User: The target is a type II toxin-antitoxin system RelE/ParE family toxin from Wolbachia.

Target sequence: MKKSGEKSYLVRCDRRVLKKHIPALPARIRPIIVDFIDNDLAIDPLSAGKKLHGEFEGYRRAGINTYRIIYSVDTAERTVDVVSAKHRQGVYKQSLKKTKKR

Starting nanobody, numbered sequentially along the chain: QVQLQESGGGLVQPGGSLRLSCAASGRIFSNDLMSWFRQAPGKEREFVATAYGSGTRTFYADSVQGRFTVSRDNAKNTVYLQMNSLKPEDTAVYYCAIERAGSDYSAVTYWGQGTQVTVSS

In silico complex, binder last:
């Protein structure tokens, strides 16, 4: 059983998340979202959010207040790719196609 | 709904400590922010501290960083604010709050009634 606080996943953010979504967050909320991405998703991304279905198959959603983080998990490579981090009203309006990984 | 009840306020000397409690009746959701605010006479209510998730992720206003600690006891459905190294500037009514996503995409805040903290010689 993995100990609490141990990071075992590499978390990566889509360029749009880093350049647009996170800077647009309100100042009090932004550090909370960044901390969730850097820690909760790195420690246990499968428990941090719920699976999405249908046209969003392969993604998961986590929520903090009225904000949502959309991400995918590769358990074999132990990576997490964050594709959206914004207000729940607009989070499903963007393309969720995965960015090319290296 | 959620109802919040603060306790633990009082009169304390500068440099002293107090522990505030906030008991919640009703469910607290995983995406709620559990927050403390304060309001001094003639001033606007200001943010003090927030906890989210299981209560292990915490955030503080600059003015209280390093002196105050917010925590949660999930078994008691209670949020605490440990206040150390208190200063006269910390004198205020302290409010517990649950900041929740509303059904109309807006944030909804549930407030307690407040508890008075007075730091004076």
């Amino acid at each position: 059983m993995k100990k609490s606080g141990e990071k075992s996943y590499l978390v990566r953010c889509d360029r749009r998340v880093l350049k647009k979504h996170i800077p647009a967050l309100p100042a009090r909320i932004r550090p909370i979202i960044v901390d969730f991405i850097d820690n909760d998703l790195a420690i246990d991304p499968l428990s941090a959010g719920k699976k999405l279905h249908g046209e969003f198959e392969g993604y998961r959603r986590a929520g903090i207040n009225t904000y949502r983080i959309i991400y995918s998990v590769d358990t074999a490579e132990r990576t997490v790719d964050v594709v959206s981090a914004k207000h729940r009203q607009g989070v499903y309006k963007q393309s969720l196609k995965k960015t090319k990984k290296r | 709904q959620v109802q919040l009840q603060e306790s633990g306020g009082g009169l304390v000397q500068p440099g002293g400590s107090l522990r505030l409690s906030c008991a919640a009746s009703g469910r607290i959701f995983s995406n709620d922010l559990m927050s403390w605010f304060r309001q001094a006479p003639g001033k606007e209510r200001e943010f003090v501290a927030t906890a989210y998730g299981s209560g292990t992720r915490t955030f503080y206003a600059d003015s209280v960083q390093g002196r105050f600690t917010v925590s949660r006891d999930n078994a008691k459905n209670t949020v605490y604010l440990q206040m150390n190294s208190l200063k006269p500037e910390d004198t205020a009514v302290y409010y517990c709050a649950i900041e929740r996503a509303g059904s109309d995409y807006s944030a909804v805040t549930y407030w307690g009634q407040g508890t008075q903290v007075t730091v004076s010689s």

Expert: All the structures and outcomes that follow come from a structural model, so they are plausible predictions that no measurement has verified.

User: The binder's Phe59, in CDR2, rests against Pro31, Ile32 and Asp35 on a target helix. Would you expect F59I to loosen the binder's hold?

Expert: No, the predicted hold is much tighter, and this candidate becomes the current lead. Ile59 keeps Pro31 and Ile32 but leaves Asp35. Nearby, the binder's Leu33 shifts from the target's Asn65 to Ile64, and its Asn31 gains a hydrogen bond to the target's Gly63 backbone. A compact aliphatic side chain probably fits this nonpolar patch better than a ring, letting its neighbours resettle.

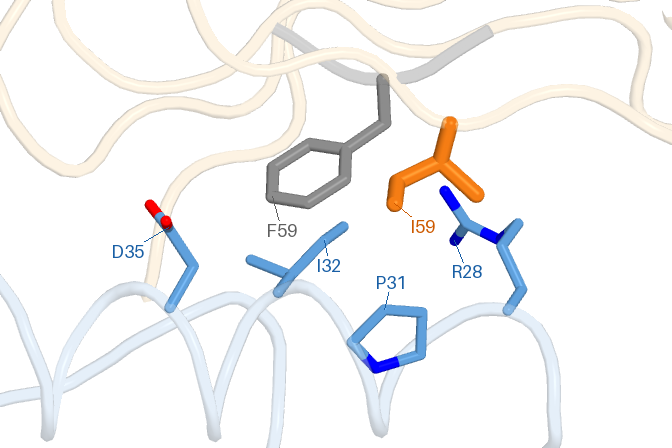
F59I beside Arg28, Pro31, Ile32 and Asp35, with the old side chain gray, the new one orange and target residues blue. Each close-up shows one of several predicted models, with close polar atoms joined by dashes; only those that persist from model to model count as bonds in the text.

User: In CDR3, the binder's Ala101 lies against Gly63 and Ile64 on a target strand. Would you classify A101Y as affinity-enhancing, affinity-reducing or neutral?

Expert: Strongly affinity-reducing, as predicted. The model cannot place this candidate with confidence. Alanine sits close to the strand, likely leaving too little room for an aromatic ring.

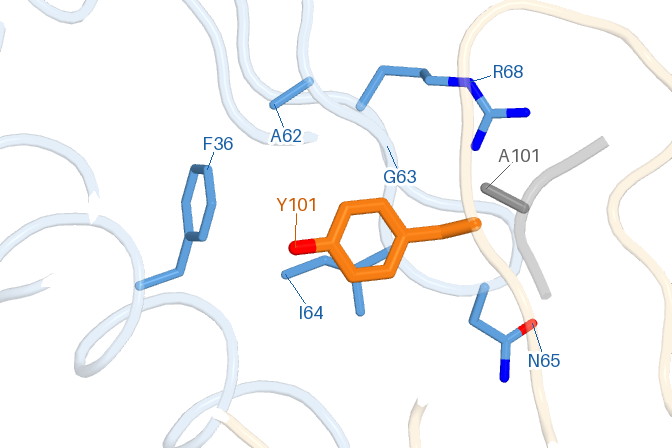
A101Y overlaid on the earlier pose, near the target's Gly63, Ile64 and Asn65.

User: The backbone of the binder's Gly102 hydrogen-bonds to the target's Arg68. Should G102Q be considered a gain-of-binding variant?

Expert: No, it is predicted to lose a great deal of binding, and no reliable pose emerges. Glycine may permit a backbone shape or a close approach that glutamine cannot manage.

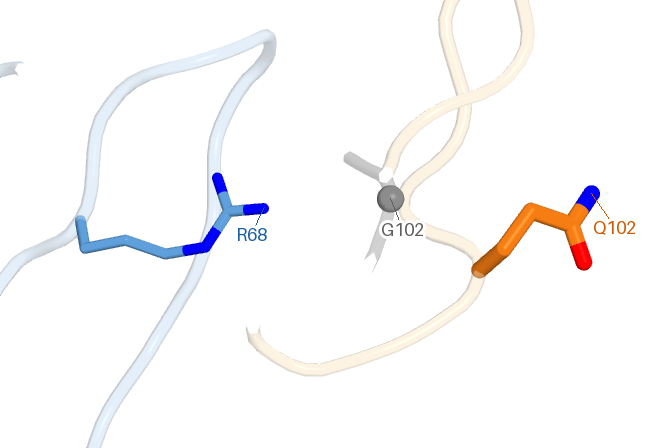
G102Q overlaid on the earlier pose, beside the target's Arg68.

User: The binder's Tyr52, in CDR2, touches the target's Ile32, Phe36 and Ile64 and hydrogen-bonds to Asp40. Would Y52I be expected to loosen the hold?

Expert: Yes, the modelled hold is far looser. Of those partners, Ile52 keeps only Ile32, and the binder's Asn31 and Leu33 slip back toward the target's Asn65. Isoleucine seems too short to span this site, and it has no polar group to offer the aspartate.

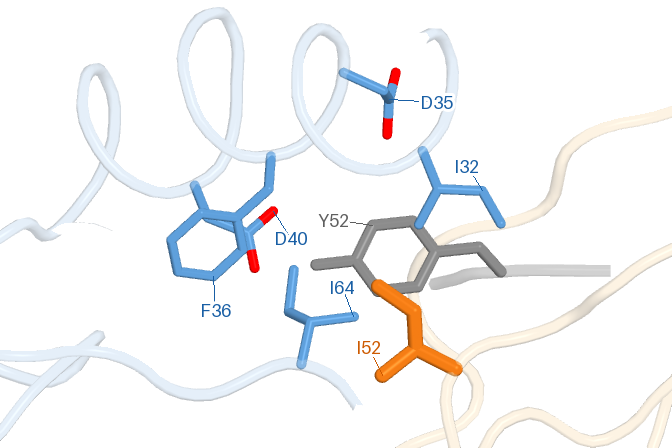
Y52I among the target's Ile32, Asp35, Phe36, Asp40 and Ile64.

User: The binder's Arg57, also in CDR2, lies against the target's Asp35 and forms a salt bridge with it. How would you classify R57I?

Expert: Affinity-reducing in the prediction. Ile57 still touches Asp35, but the salt bridge is gone and no new contact replaces it. In this design, that uncompensated loss is the likely cost.

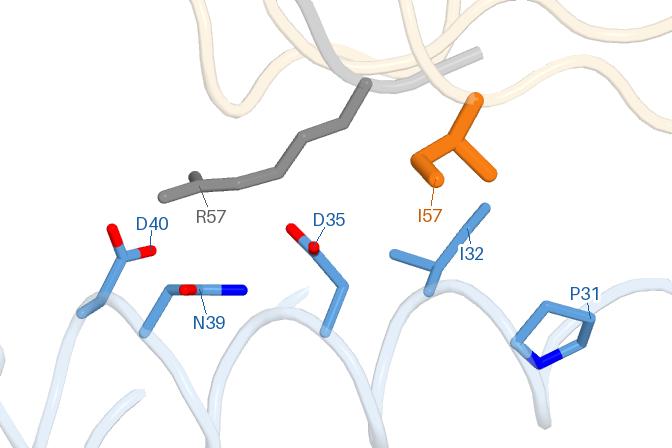
R57I near the target's Pro31, Ile32, Asp35 and Asp40.

User: In CDR1, the binder's Leu33 nestles against the target's Ile32 and Ile64. Does L33Q count as a gain-of-binding variant?

Expert: No, computed binding falls. Gln33 retains Ile32 but loses Ile64. Leucine appears to bridge the two hydrophobic side chains, a job that suits a polar amide poorly.

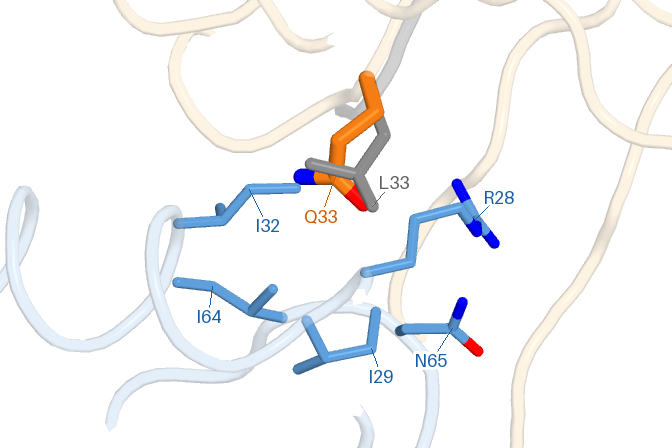
L33Q near the target's Ile32, Ile64 and Asn65.

User: The binder's Asp104, in CDR3, only grazes the target's Arg68. Would you expect D104W to weaken the grip?

Expert: No, the predicted grip is about the same, and the current lead stays. Trp104 makes no lasting contact with the target, so its large ring probably points away and adds nothing.

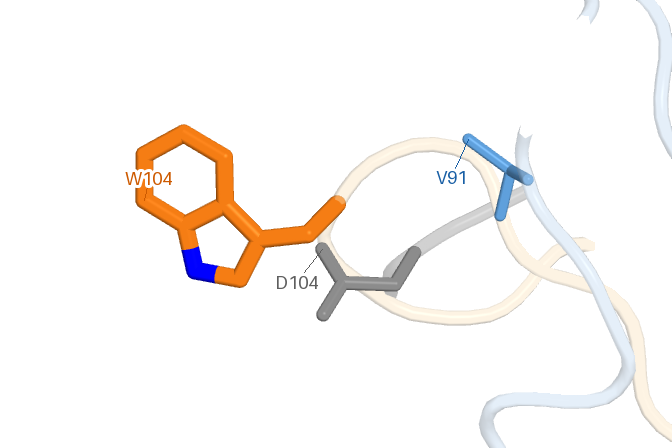
D104W with the target's Val91.

User: Starting again from Asp104 and its faint contact with the target's Arg68, is D104I enhancing, reducing or neutral?

Expert: It is predicted to reduce affinity. Ile104 makes a backbone hydrogen bond to Arg68 and touches the target's Tyr92, while the binder's Tyr105 stops leaning on the target's Arg88. The new contacts may come at the price of disturbing the loop.

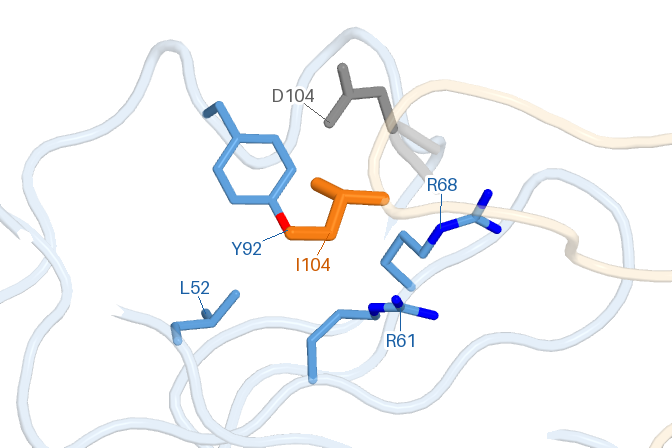
D104I near the target's Arg61, Arg68 and Tyr92, with the old binder overlaid on the new pose.

User: Back at the binder's Tyr52, with its contacts to the target's Ile32, Phe36, Ile64 and Asp40, should Y52R be considered a gain of binding?

Expert: Yes, it gains predicted binding and becomes the current lead, with F59I carried along. Arg52 keeps Ile32 and Phe36 and forms salt bridges with both Asp35 and Asp40. The binder's Arg57 gives up its own bridge to Asp35, and its Asn31 settles against the target's Phe36 and Ile64. Arginine likely suits this mixed surface because its long stem covers nonpolar residues while its charged tip reaches the acids.

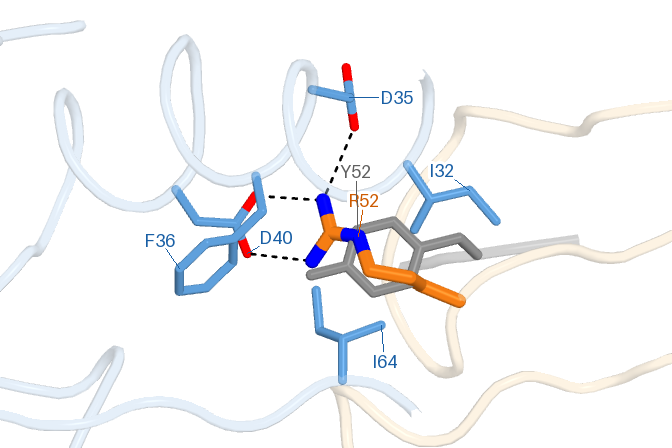
Y52R among the target's Ile32, Asp35, Phe36, Asp40 and Ile64.

User: The binder's Ala101 still sits against the target's Gly63 and Ile64. Would you expect A101T to loosen the hold?

Expert: Yes, by a wide margin in the model. Thr101 keeps Gly63 and hydrogen-bonds to the target's Asn65 backbone, but loses Ile64. The binder's Tyr105 also picks up the target's Arg61 and Arg68. Taken with the tyrosine result, this suggests that even modest bulk at position 101 displaces CDR3, and that extra hydrogen bonds do not make up for it.

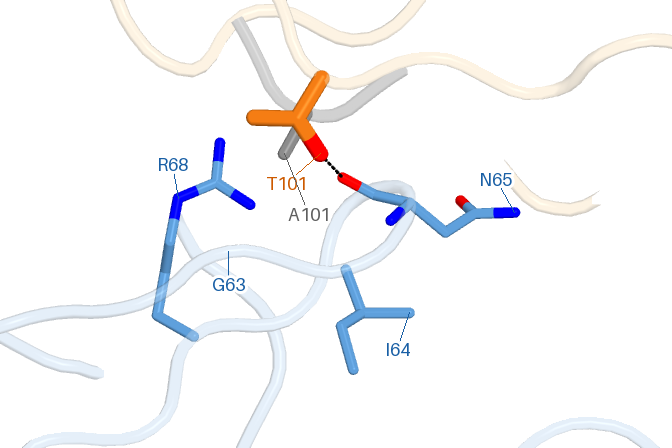
A101T beside the target's Gly63, Ile64, Asn65 and Arg68.

User: The binder's Asn31, in CDR1, now contacts the target's Phe36 and Ile64. Which class does N31S fall into?

Expert: Affinity-reducing, by prediction. Ser31 has no consistent partner, probably because it is too short. In CDR3, Tyr105 also loses the target's Tyr92, and Ser106 loses its backbone hydrogen bond to the target's Arg68.

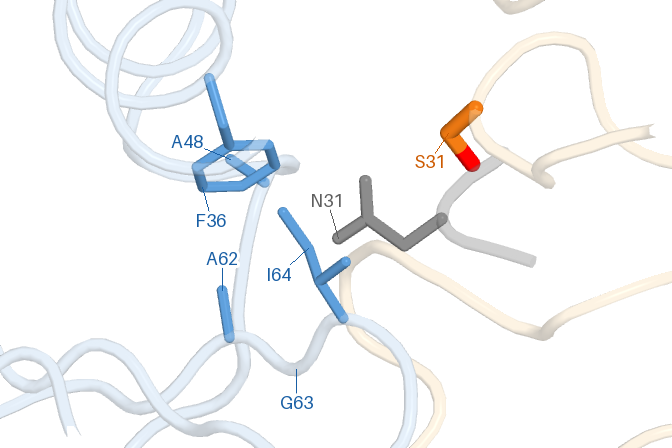
N31S near the target's Phe36, Gly63 and Ile64.

User: The binder's Ala107, in CDR3, touches Thr66 in a target loop. Is A107Y a gain-of-binding variant?

Expert: No, modelled binding drops sharply. Tyr107 still touches Thr66, while the binder's Thr50 gains the target's Ile32 and its Asn31 loses the target's Phe36. The ring may nudge the whole binder, but these small shifts do not explain so large a loss.

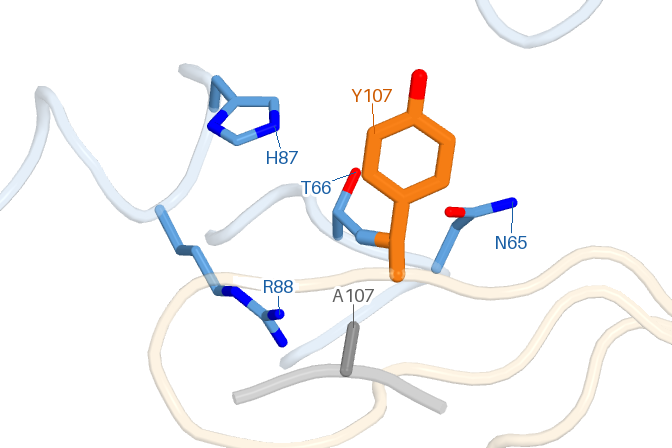
A107Y near the target's Asn65, Thr66, His87 and Arg88.

User: In the current lead, the binder's Arg57 rests on the target's Pro31 and Asp35 without a salt bridge. Would you expect R57L to loosen the hold?

Expert: No, the predicted hold tightens, and this becomes the current lead, keeping F59I and Y52R. Leu57 touches Pro31 and Asp35 and adds Ile32, and the binder's Thr50 regains a hydrogen bond to the target's Arg28. With Arg52 pairing with the aspartates, position 57 is probably free to serve as a hydrophobic contact. The earlier isoleucine differed in both shape and background, so the two explanations cannot be separated.

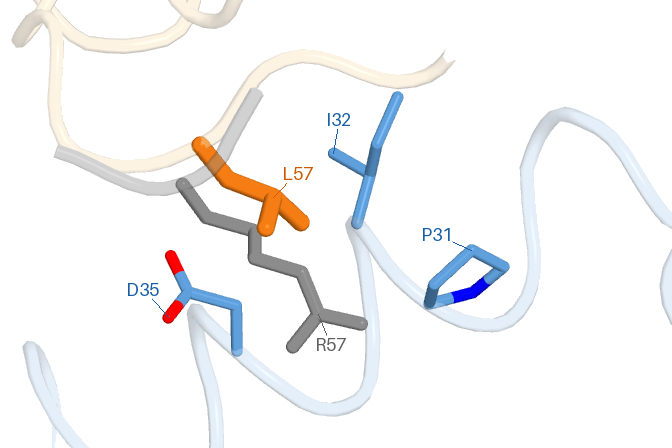
R57L against the target's Pro31, Ile32 and Asp35.

User: The binder's Ile59 sits on the target's Pro31 and Ile32. How would you classify the reversion I59F?

Expert: As affinity-reducing in the model. Phe59 keeps Pro31 but trades Ile32 for the target's Ala27 and Arg28, and the binder's Thr50 loses its hold on Arg28. Isoleucine is thus favored in both backgrounds, likely because the ring fits awkwardly here.

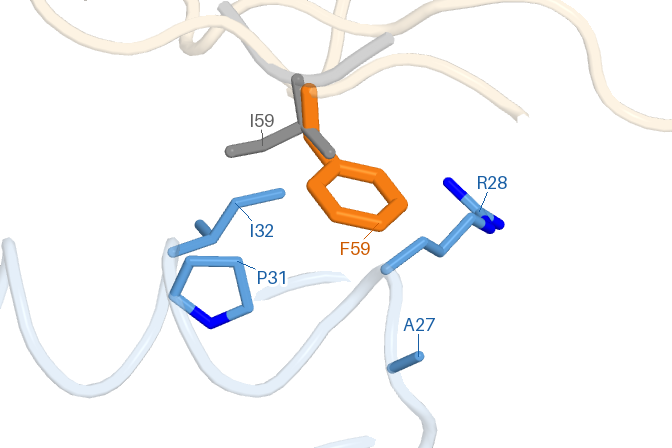
I59F near the target's Ala27, Arg28, Pro31 and Ile32.

User: The binder's Arg52 lies on the target's Ile32 and Phe36 and pairs with Asp35 and Asp40. Should R52Y be considered a gain of binding?

Expert: No, the predicted loss is large. Tyr52 touches Ile32 and Ile64 and hydrogen-bonds to Asp40, but both salt bridges vanish. With leucine at position 57, no arginine remains there to pair with Asp35, which may deepen the loss.

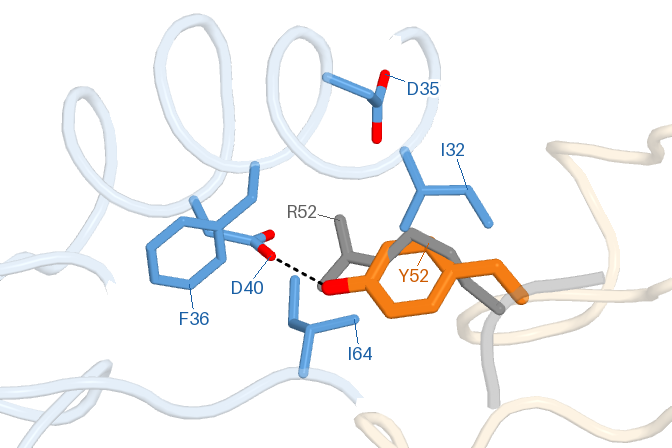
R52Y among the target's Ile32, Asp35, Phe36, Asp40 and Ile64.

User: Would you expect R52N, replacing that same arginine with its nonpolar contacts and salt bridges, to loosen the hold?

Expert: Yes, the computed hold loosens. Asn52 offers just a hydrogen bond to the target's Asp35, presumably a poor substitute for arginine's reach and charge. The contacts do not show why it costs less than tyrosine.

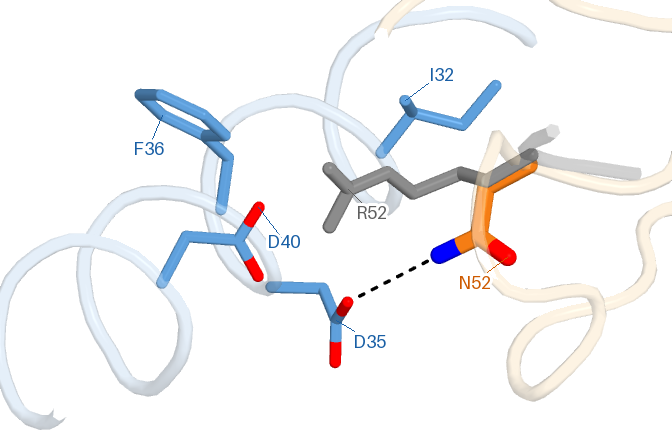
R52N near the target's Ile32, Asp35, Phe36 and Asp40.

User: Arg52 meets both hydrophobic and acidic residues on the target's helix. Is R52L enhancing, reducing or neutral?

Expert: Strongly affinity-reducing in the prediction, with no dependable pose. Like isoleucine before it, leucine cannot hydrogen-bond through its side chain, and would probably leave the aspartates without a partner.

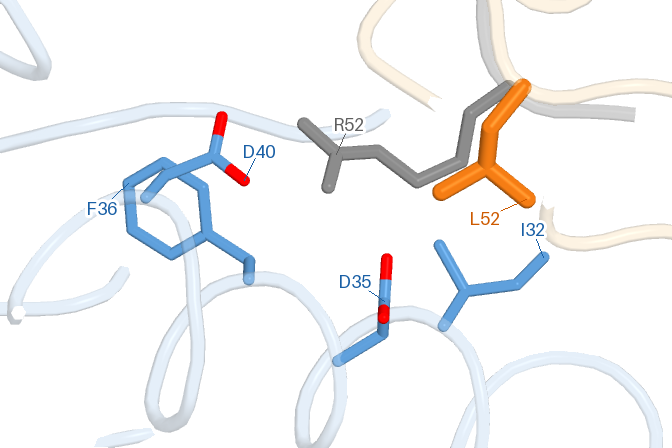
R52L overlaid on the earlier pose, near the target's Ile32, Asp35, Phe36 and Asp40.

User: The binder's Asp104 now makes a backbone hydrogen bond to the target's Arg68. Should D104L be considered a gain-of-binding variant?

Expert: No, predicted binding falls steeply, and the model settles on no trustworthy pose. Aspartate may suit the loop's shape or the basic surface nearby. Since tryptophan was tolerated in an earlier lead, though, neither lost charge nor size alone explains this.

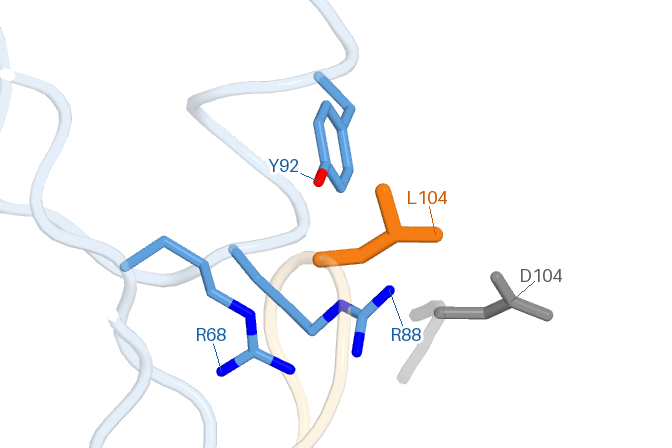
D104L overlaid on the earlier pose, near the target's Arg68, Arg88 and Tyr92.

User: Which candidate is best overall?

Expert: The one carrying Y52R/R57L/F59I, all in CDR2. It is predicted to bind far better than the starting nanobody, with a confidently modelled interface.

Its sequence: QVQLQESGGGLVQPGGSLRLSCAASGRIFSNDLMSWFRQAPGKEREFVATARGSGTLTIYADSVQGRFTVSRDNAKNTVYLQMNSLKPEDTAVYYCAIERAGSDYSAVTYWGQGTQVTVSS

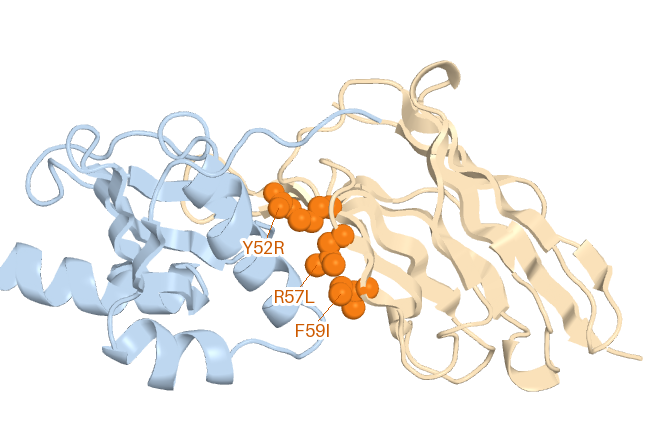
The whole final complex, with the target pale blue, the binder pale orange and the side chains that differ from the start as orange spheres.

User: What does this target want from a binder?

Expert: On the target's helix, the predictions favor a long, positively charged side chain at binder position 52, crossing Ile32 and Phe36 to reach Asp35 and Asp40. Beside it they favor aliphatic residues on Pro31 and Ile32: isoleucine at 59 and, with Arg52 in place, leucine at 57. In CDR1, they favor keeping Leu33 and Asn31, which link that helix to the target's Ile64.

In CDR3, they favor small residues, namely Ala101, Gly102 and Ala107, in a loop whose backbone hydrogen-bonds to the target's Arg61, Arg68 and Arg88. The binder's Thr50, Phe47 and Glu99 engage the target's Arg28, and its Tyr105 lies on Arg88 and Tyr92, though none of these was varied.

The predictions argue against uncharged replacements at 52, phenylalanine at 59, glutamine at 33, serine at 31, branched aliphatic residues at 104, and added bulk at 101, 102 or 107.